The target is an ArsR-type helix-turn-helix domain protein from Mesorhizobium. Its site is a patch of helices and loops where aromatic and aliphatic side chains lie among charged ones.

Target sequence: MDARVIKALACESRLKILDFLNWPELYFADVPNARQTGLTNKLICGRLGITQESVSLHMRWLTEARLVSATKVGTRVFYKRNEAGIDEAINSLCEILQKQP

The binder is a nanobody, starting from this sequence: EVQLVESGGGLVQPGGSLRLSCAASGFTSRIDPMAWYRQAPGKGRELVAGISRAGYSVYADSVKGRFTISRDNAKNTLYLQMNSLRPEDTAVYYCAAARQRPRDSGTIRDYWGQGTLVTVSS

Predicted structure:
């Protein structure tokens, strides 16, 4: 079990960020192809109403826990769900709790 | 599948209030975002408000401060409290929902209700 996943999830702002990434069509309806392209720090910052530096720290927590992936295109970084990392986290938790996923 | 049934529409005077409900039934365990859309005569459907299973919500600018969306995840029921109603709020209101999936859904429109008419008139 990776304690980094548990620590990354123990923050309301990071849970909100994960929800933004779950449903970009809801939260960023005016951004074309946001699910495929991913979200920038600026978009996340605008929805949360906190500083870009704070968002950067949150994204570091999430990427180090492998819940989120970052893709650099030119000078911009785009964040998406890391489906493999999320699957690993779910499976690990199910093993600890003795439940089938 | 999932069925969505709206209720609570009707005729109300300007400045009045209505509360819309949408009950979801069927295989609802993976319903995540739910939303209210509306369609005025001669116009397309527009998003009024949406809410995720986590409880975070968005609103169209035209209804911010007057409408409140909420959901009861245990009952899979969506609500829209509409206050300070105006004639321009007159429309058929639709409940919509989407199911979580690994693939890109592109929209919050997997399931639709039949709609409920809201008329705001003197």
């Amino acid at each position: 079990m990776d304690a980094r996943v548990i620590k990354a999830l123990a923050c309301e702002s990071r849970l909100k960020i994960l929800d933004f990434l779950n449903w970009p069509e809801l939260y960023f309806a005016d951004v074309p192809n946001a699910r495929q392209t991913g979200l920038t720090n600026k978009l996340i910052c605008g929805r949360l109403g906190i500083t870009q530096e704070s968002v950067s720290l949150h994204m570091r927590w999430l990427t180090e826990a492998r819940l989120v992936s970052a893709t650099k295109v030119g000078t911009r970084v785009f964040y998406k769900r890391n489906e493999a990392g999320i699957d690993e986290a779910i499976n690990s938790l199910c093993e600890i709790l003795q439940k089938q996923p | 599948e999932v069925q969505l049934v709206e209720s609570g529409g009707g005729l109300v005077q300007p400045g009045g209030s209505l509360r819309l409900s949408c009950a979801a039934s069927g295989f609802t365990s993976r319903i995540d975002p739910m939303a209210w859309y509306r369609q005025a005569p001669g116009k397309g459907r527009e998003l009024v408000a949406g809410i995720s299973r986590a409880g975070y919500s968005v609103y169209a600018d035209s209804v911010k401060g007057r409408f409140t969306i909420s959901r009861d995840n245990a009952k899979n029921t969506l609500y829209l409290q509409m206050n300070s109603l105006r004639p321009e709020d007159t429309a058929v209101y639709y409940c919509a929902a989407a199911r979580q999936r690994p693939r890109d859904s592109g929209t919050i429109r997997d399931y639709w209700g039949q709609g409920t008419l809201v008329t705001v008139s003197s």

All structures and outcomes here are computed by a model rather than measured. Numbering is sequential along each chain. Each trial modifies, and is compared with, the best design so far, called the parent sequence.

## Trial 1: Position 106

In the binder's CDR3 loop, the Gly106 backbone hydrogen-bonds to target Glu25. What does glycine 106 to arginine do to affinity?

Prediction: Nothing meaningful, and the parent sequence stays. Arginine packs against target Arg35, but repulsion from that residue and target Arg81 may cancel any gain.

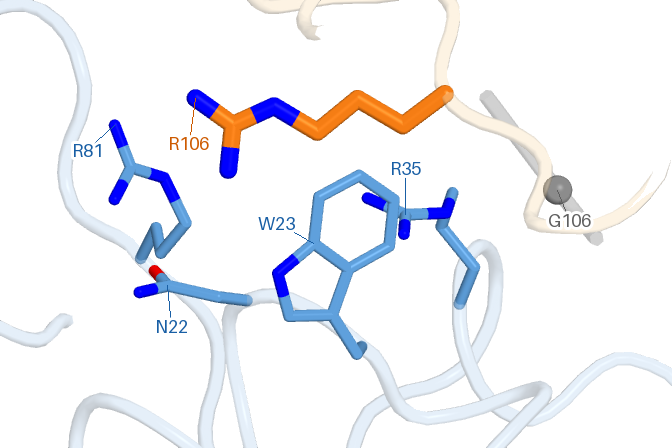
Glycine 106 to arginine near target Arg35 and Arg81, the old binder overlaid on the new pose, with the old residue gray, the new orange and the target's blue. These views use one predicted model apiece and draw its polar contacts as dashes; only those that persist from model to model count as bonds in the text.

## Trial 2: Position 50

Gly50 in CDR2 grazes target Leu26. Does glycine 50 to tyrosine weaken or strengthen the binder's grip?

Prediction: It weakens it greatly, so glycine stays. No reliable pose emerges; there may be no room for a ring here.

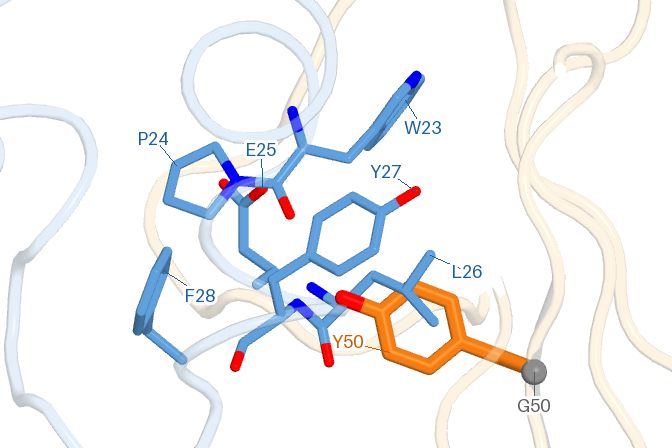
Glycine 50 to tyrosine, overlaid on the earlier pose near target Leu26 and Tyr27.

## Trial 3: Positions 58 and 105

Val58 in CDR2 rests against target Leu26 and Tyr27, while Ser105 in CDR3 brushes target Glu25 and Arg35. How would valine 58 to lysine with serine 105 to aspartate change engagement?

Prediction: Engagement weakens sharply, and neither is kept. The binder cannot be placed with confidence. Charge at a hydrophobic contact is a plausible cause, though either substitution could contribute.

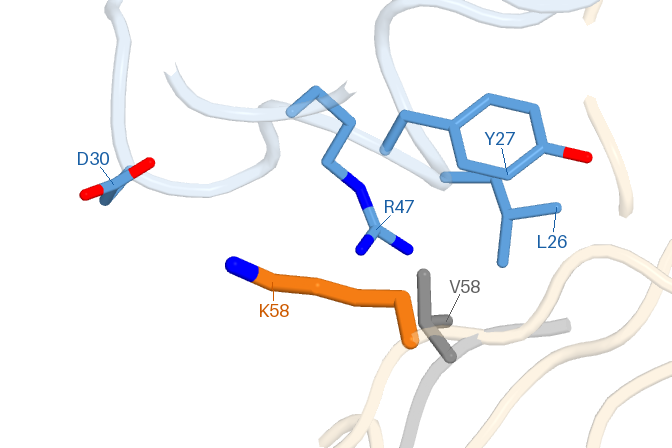
Valine 58 to lysine, with target Leu26, Tyr27, Asp30 and Arg47.

## Trial 4: Positions 50 and 58

Binder Gly50 and Val58 both border target Leu26. Does glycine 50 to valine with valine 58 to aspartate disrupt association?

Prediction: Yes, association suffers, and both are dropped. Without a dependable pose, crowding at 50 and a buried charge at 58 remain guesses.

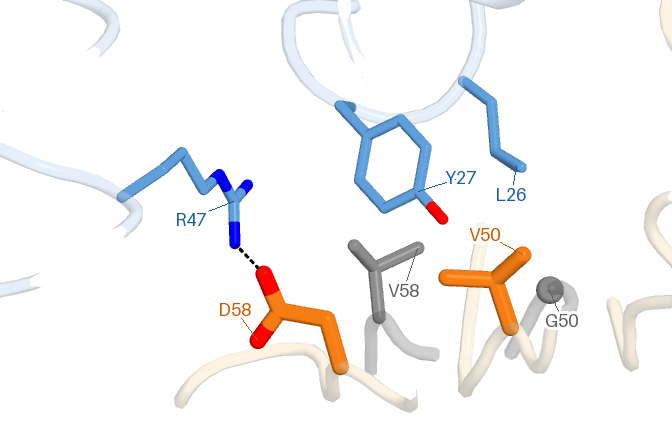
Glycine 50 to valine and valine 58 to aspartate, with target Leu26, Tyr27 and Arg47.

## Trial 5: Positions 51 and 106

Ile51 in CDR2 just reaches target Leu26, and binder Gly106 hydrogen-bonds to target Glu25. After isoleucine 51 to valine and glycine 106 to arginine, does the nanobody bind more or less avidly?

Prediction: Apparently neither, so the parent sequence stands. The pose shifts, leaving both new residues with little target contact. Binder Arg103 gains target Ile90 while binder Tyr56 loses target Tyr27, perhaps an even trade.

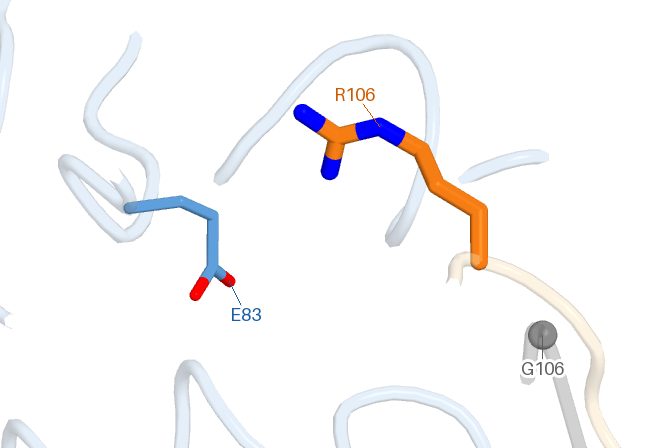
Glycine 106 to arginine near target Glu83, the old binder overlaid on the new pose.

## Trial 6: Positions 58 and 105

Binder Val58 lies against target Leu26 and Tyr27, whereas binder Ser105 only skims the target. What does valine 58 to aspartate with serine 105 to isoleucine do to affinity?

Prediction: It lowers it, and neither is retained. No trustworthy pose results. Charge at 58 again accompanies a loss, suggesting that this position needs a nonpolar side chain.

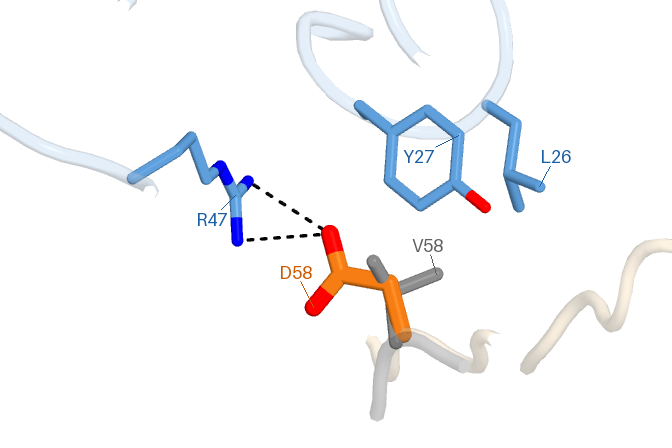
Valine 58 to aspartate, with target Leu26, Tyr27 and Arg47.

## Trial 7: Position 56

Tyr56 in CDR2 sits against target Lys16, Asp19 and Tyr27. Does tyrosine 56 to phenylalanine weaken or strengthen the grip?

Prediction: It strengthens it, and Phe56 enters the parent sequence. It keeps those contacts, adding target Leu15 and a backbone hydrogen bond to target Tyr27. Binder Ile108 also gains target Trp23. Without a hydroxyl to satisfy, the ring probably settles better against the helix.

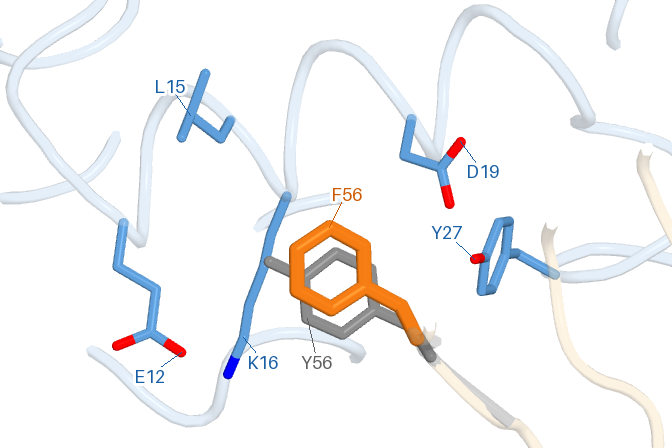
Tyrosine 56 to phenylalanine, with target Leu15, Lys16, Asp19 and Tyr27.

## Trial 8: Position 56

Binder Phe56 now contacts target Leu15, Lys16, Asp19 and Tyr27. How would phenylalanine 56 to aspartate change engagement?

Prediction: Engagement becomes much weaker, so phenylalanine stays. Aspartate packs only against target Tyr27 and brings negative charge near target Asp19, which loses its hydrogen bond from binder Ser52. Binder Ile108 also loses target Trp23. Repulsion and reduced packing probably combine.

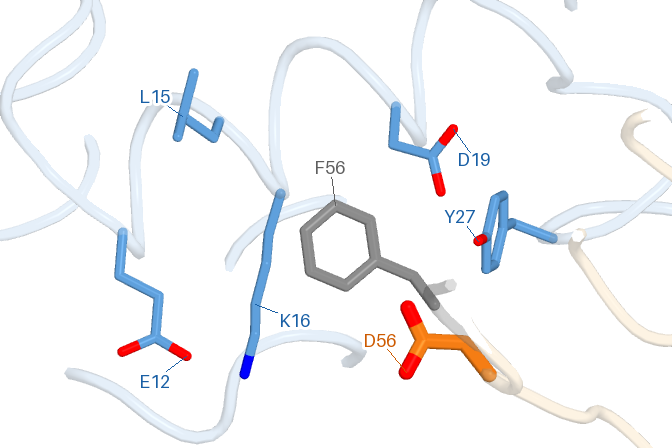
Phenylalanine 56 to aspartate, with target Leu15, Lys16, Asp19 and Tyr27.

## Trial 9: Position 103

Arg103 in CDR3 touches target Glu83 and forms a salt bridge with target Asp87. Does arginine 103 to methionine disrupt association?

Prediction: No, association is essentially unaffected, and the parent sequence stays. Methionine keeps the Glu83 contact without the salt bridge, which therefore seems to contribute little.

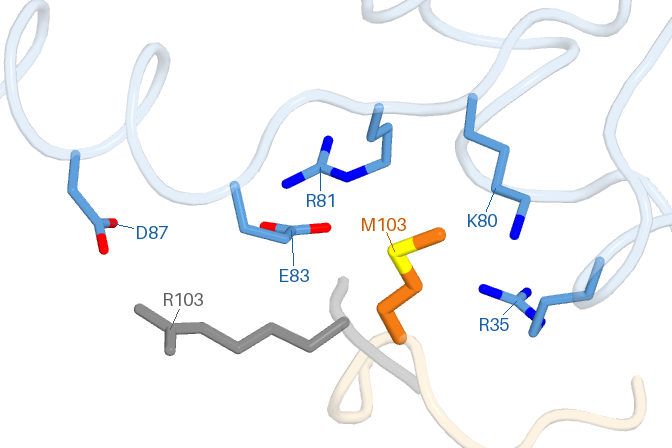
Arginine 103 to methionine, with target Glu83 and Asp87.

## Trial 10: Positions 56 and 105

Binder Phe56 lies on the target helix around Lys16, and binder Ser105 grazes target Arg35. After phenylalanine 56 to leucine and serine 105 to aspartate, is binding more or less avid?

Prediction: Less avid, it seems, and both are discarded. Leucine trades target Leu15 for Phe20, while aspartate brushes target Glu25. Leucine may fit less well than a flat ring, but the substitutions' effects cannot be separated.

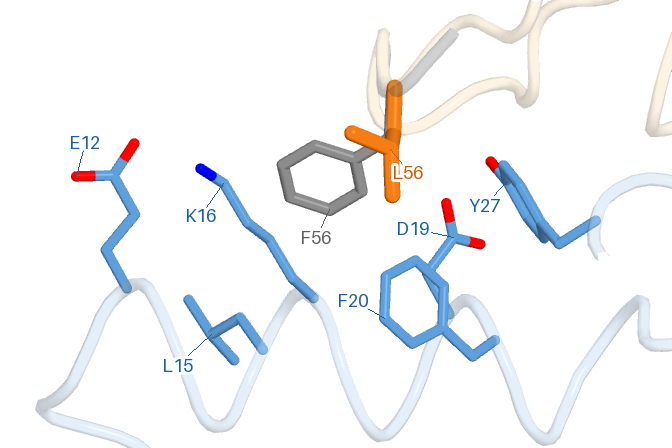
Phenylalanine 56 to leucine, with target Leu15, Lys16, Phe20 and Tyr27.

## Trial 11: Position 52

Ser52 in CDR2 hydrogen-bonds to target Asp19 and Tyr27. What does serine 52 to glutamate do to affinity?

Prediction: It lowers it, so serine remains. Glutamate presses against Asp19 with neither hydrogen bond. The pose shifts, making contacts elsewhere but costing binder Phe56 and Val58 some of theirs. A longer, acidic side chain probably suits this acidic neighbor poorly.

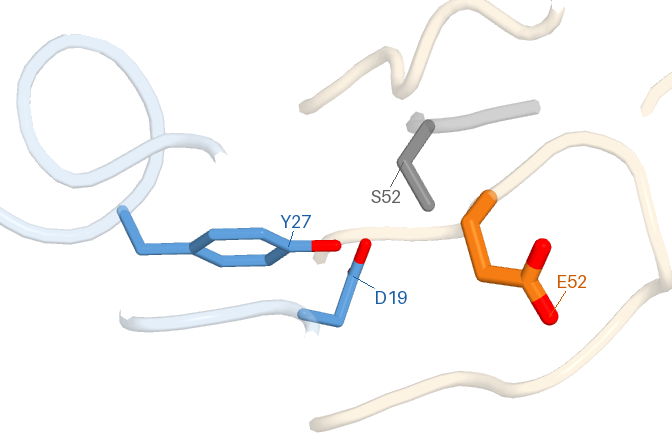
Serine 52 to glutamate, with target Asp19 and Tyr27.

## Trial 12: Position 58

Binder Val58 contacts target Leu26 and Tyr27. Does valine 58 to isoleucine weaken or strengthen the grip?

Prediction: Neither; the grip is about the same, and valine stays. Isoleucine keeps both contacts and reaches target Arg47, suggesting that hydrophobic character matters more than a little extra size.

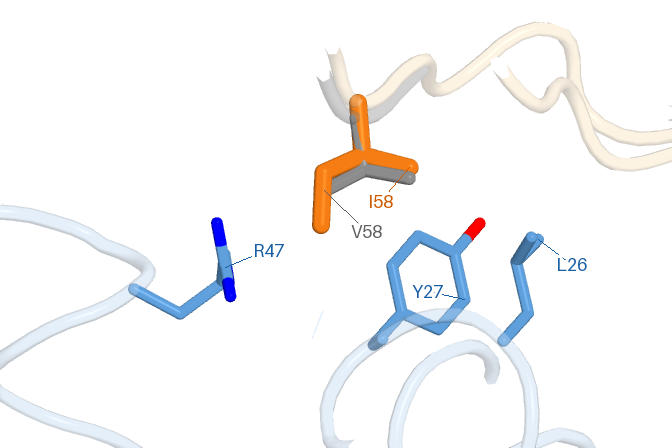
Valine 58 to isoleucine, with target Leu26, Tyr27 and Arg47.

## Trial 13: Positions 104 and 108

In CDR3, Asp104 skims target Arg35, and Ile108 rests on target Trp23 and Leu26. How would aspartate 104 to asparagine with isoleucine 108 to glutamine change engagement?

Prediction: Engagement strengthens, and both join the parent sequence. Gln108 packs against target Trp23 and Glu25 and hydrogen-bonds to target Arg35, while Asn104 makes no lasting contact. Glutamine's amide may suit this polar rim, though neither substitution is tested alone.

The pose also shifts. Binder Pro33 gains target Tyr27, and binder Ala35 and Tyr37 engage target Leu26. Binder Ser52 and Phe56 give up their interactions with target Asp19, and Phe56 loses its backbone hydrogen bond.

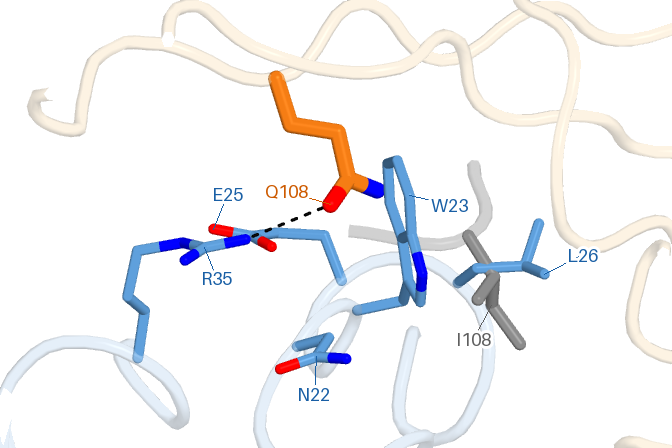
Isoleucine 108 to glutamine near target Trp23, Glu25 and Arg35, the old binder overlaid on the new pose.

## Trial 14: Positions 51 and 58

Binder Ile51 now grazes target Tyr27, and binder Val58 sits against target Phe20 and Tyr27. Does isoleucine 51 to alanine with valine 58 to glutamate disrupt association?

Prediction: Yes, severely, and neither is kept. The pose is uncertain. Charge beside the aromatic rings is a likely cost, and alanine may also deprive CDR2 of internal support.

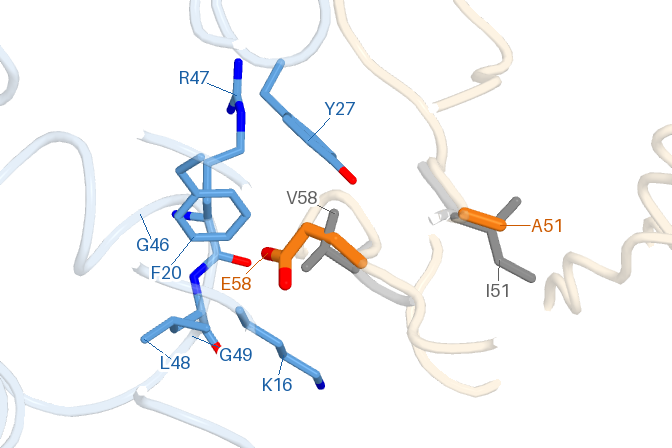
Isoleucine 51 to alanine and valine 58 to glutamate, overlaid on the earlier pose near target Phe20, Tyr27 and Arg47.

## Trial 15: Position 33

Pro33 in CDR1 nestles against target Trp23, Leu26 and Tyr27. After proline 33 to arginine, is binding more or less avid?

Prediction: Far less avid, it seems, so proline stays. Arginine retains Trp23 and Leu26 and forms a salt bridge with target Asp19, but loses Tyr27. Binder Ser57 also loses its backbone hydrogen bond to target Lys16. Proline's compact, rigid shape probably outweighs a charge pair.

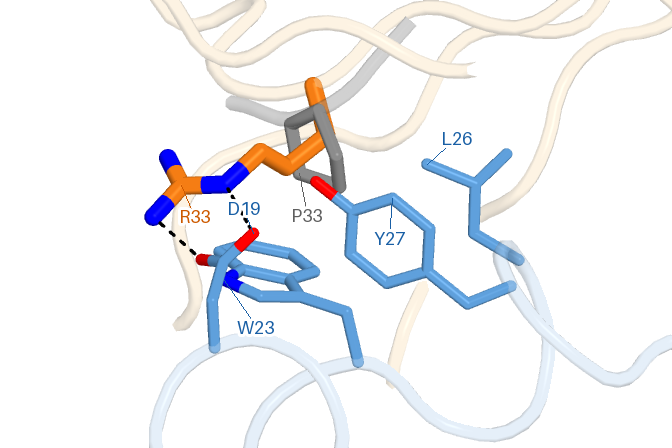
Proline 33 to arginine, with target Asp19, Trp23, Leu26 and Tyr27.

## Trial 16: Position 32

Asp32 in CDR1 touches target Trp23 and lies near the similarly charged target Asp19. What does aspartate 32 to glycine do to affinity?

Prediction: It raises it, and glycine is kept. Gly32 scarcely reaches Trp23, but binder Gln100 now packs there, and binder Arg101 no longer sits close to target Arg81. Relief of charge repulsion is the likely benefit.

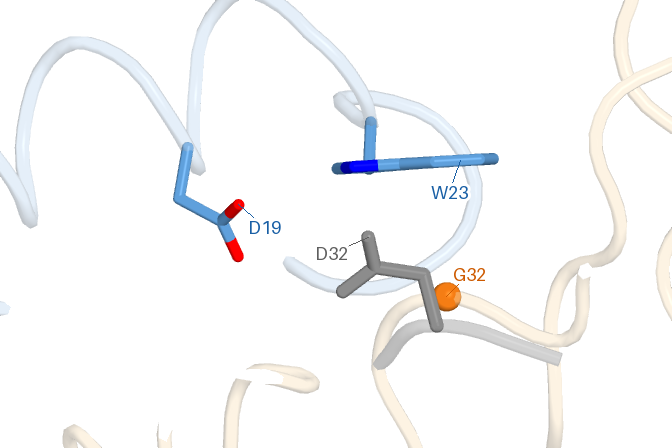
Aspartate 32 to glycine, with target Asp19 and Trp23.

## What the predictions favor

The best design carries Gly32, Phe56, Asn104 and Gln108. It is predicted to bind far better than the start, with a confidently modelled interface.

Final sequence: EVQLVESGGGLVQPGGSLRLSCAASGFTSRIGPMAWYRQAPGKGRELVAGISRAGFSVYADSVKGRFTISRDNAKNTLYLQMNSLRPEDTAVYYCAAARQRPRNSGTQRDYWGQGTLVTVSS

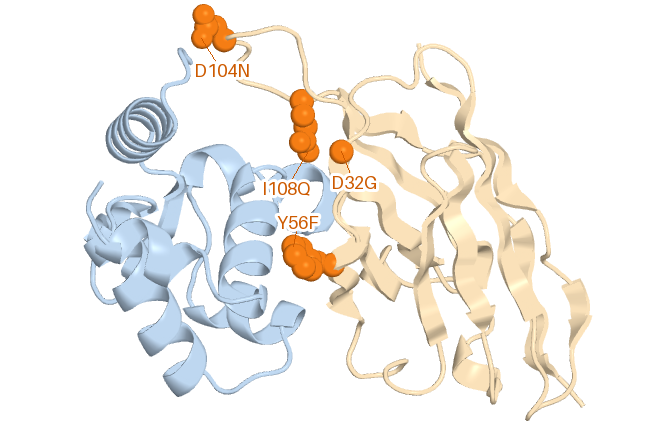
The final complex, with the target pale blue, the binder pale orange and side chains that differ from the start as orange spheres.

The predictions favor covering target Trp23, Leu26 and Tyr27 with compact, nonpolar binder residues: Pro33, Ala35, Ala98 and valine or possibly isoleucine at 58. They prefer phenylalanine at 56, against target Leu15 and Lys16. Around this core, binder Tyr37 hydrogen-bonds to the target backbone, Ser57 to target Lys16, and Gln108, introduced alongside Asn104, to target Glu25 and Arg35. Binder framework residues Leu47 and Trp112 add packing.

The predictions disfavor acidic residues at binder positions 32, 52 and 56, near target Asp19, as well as bulk at 50, arginine at 33 and probably any charge at 58. They reward a close hydrophobic fit free of like-charge repulsion more than they reward salt bridges.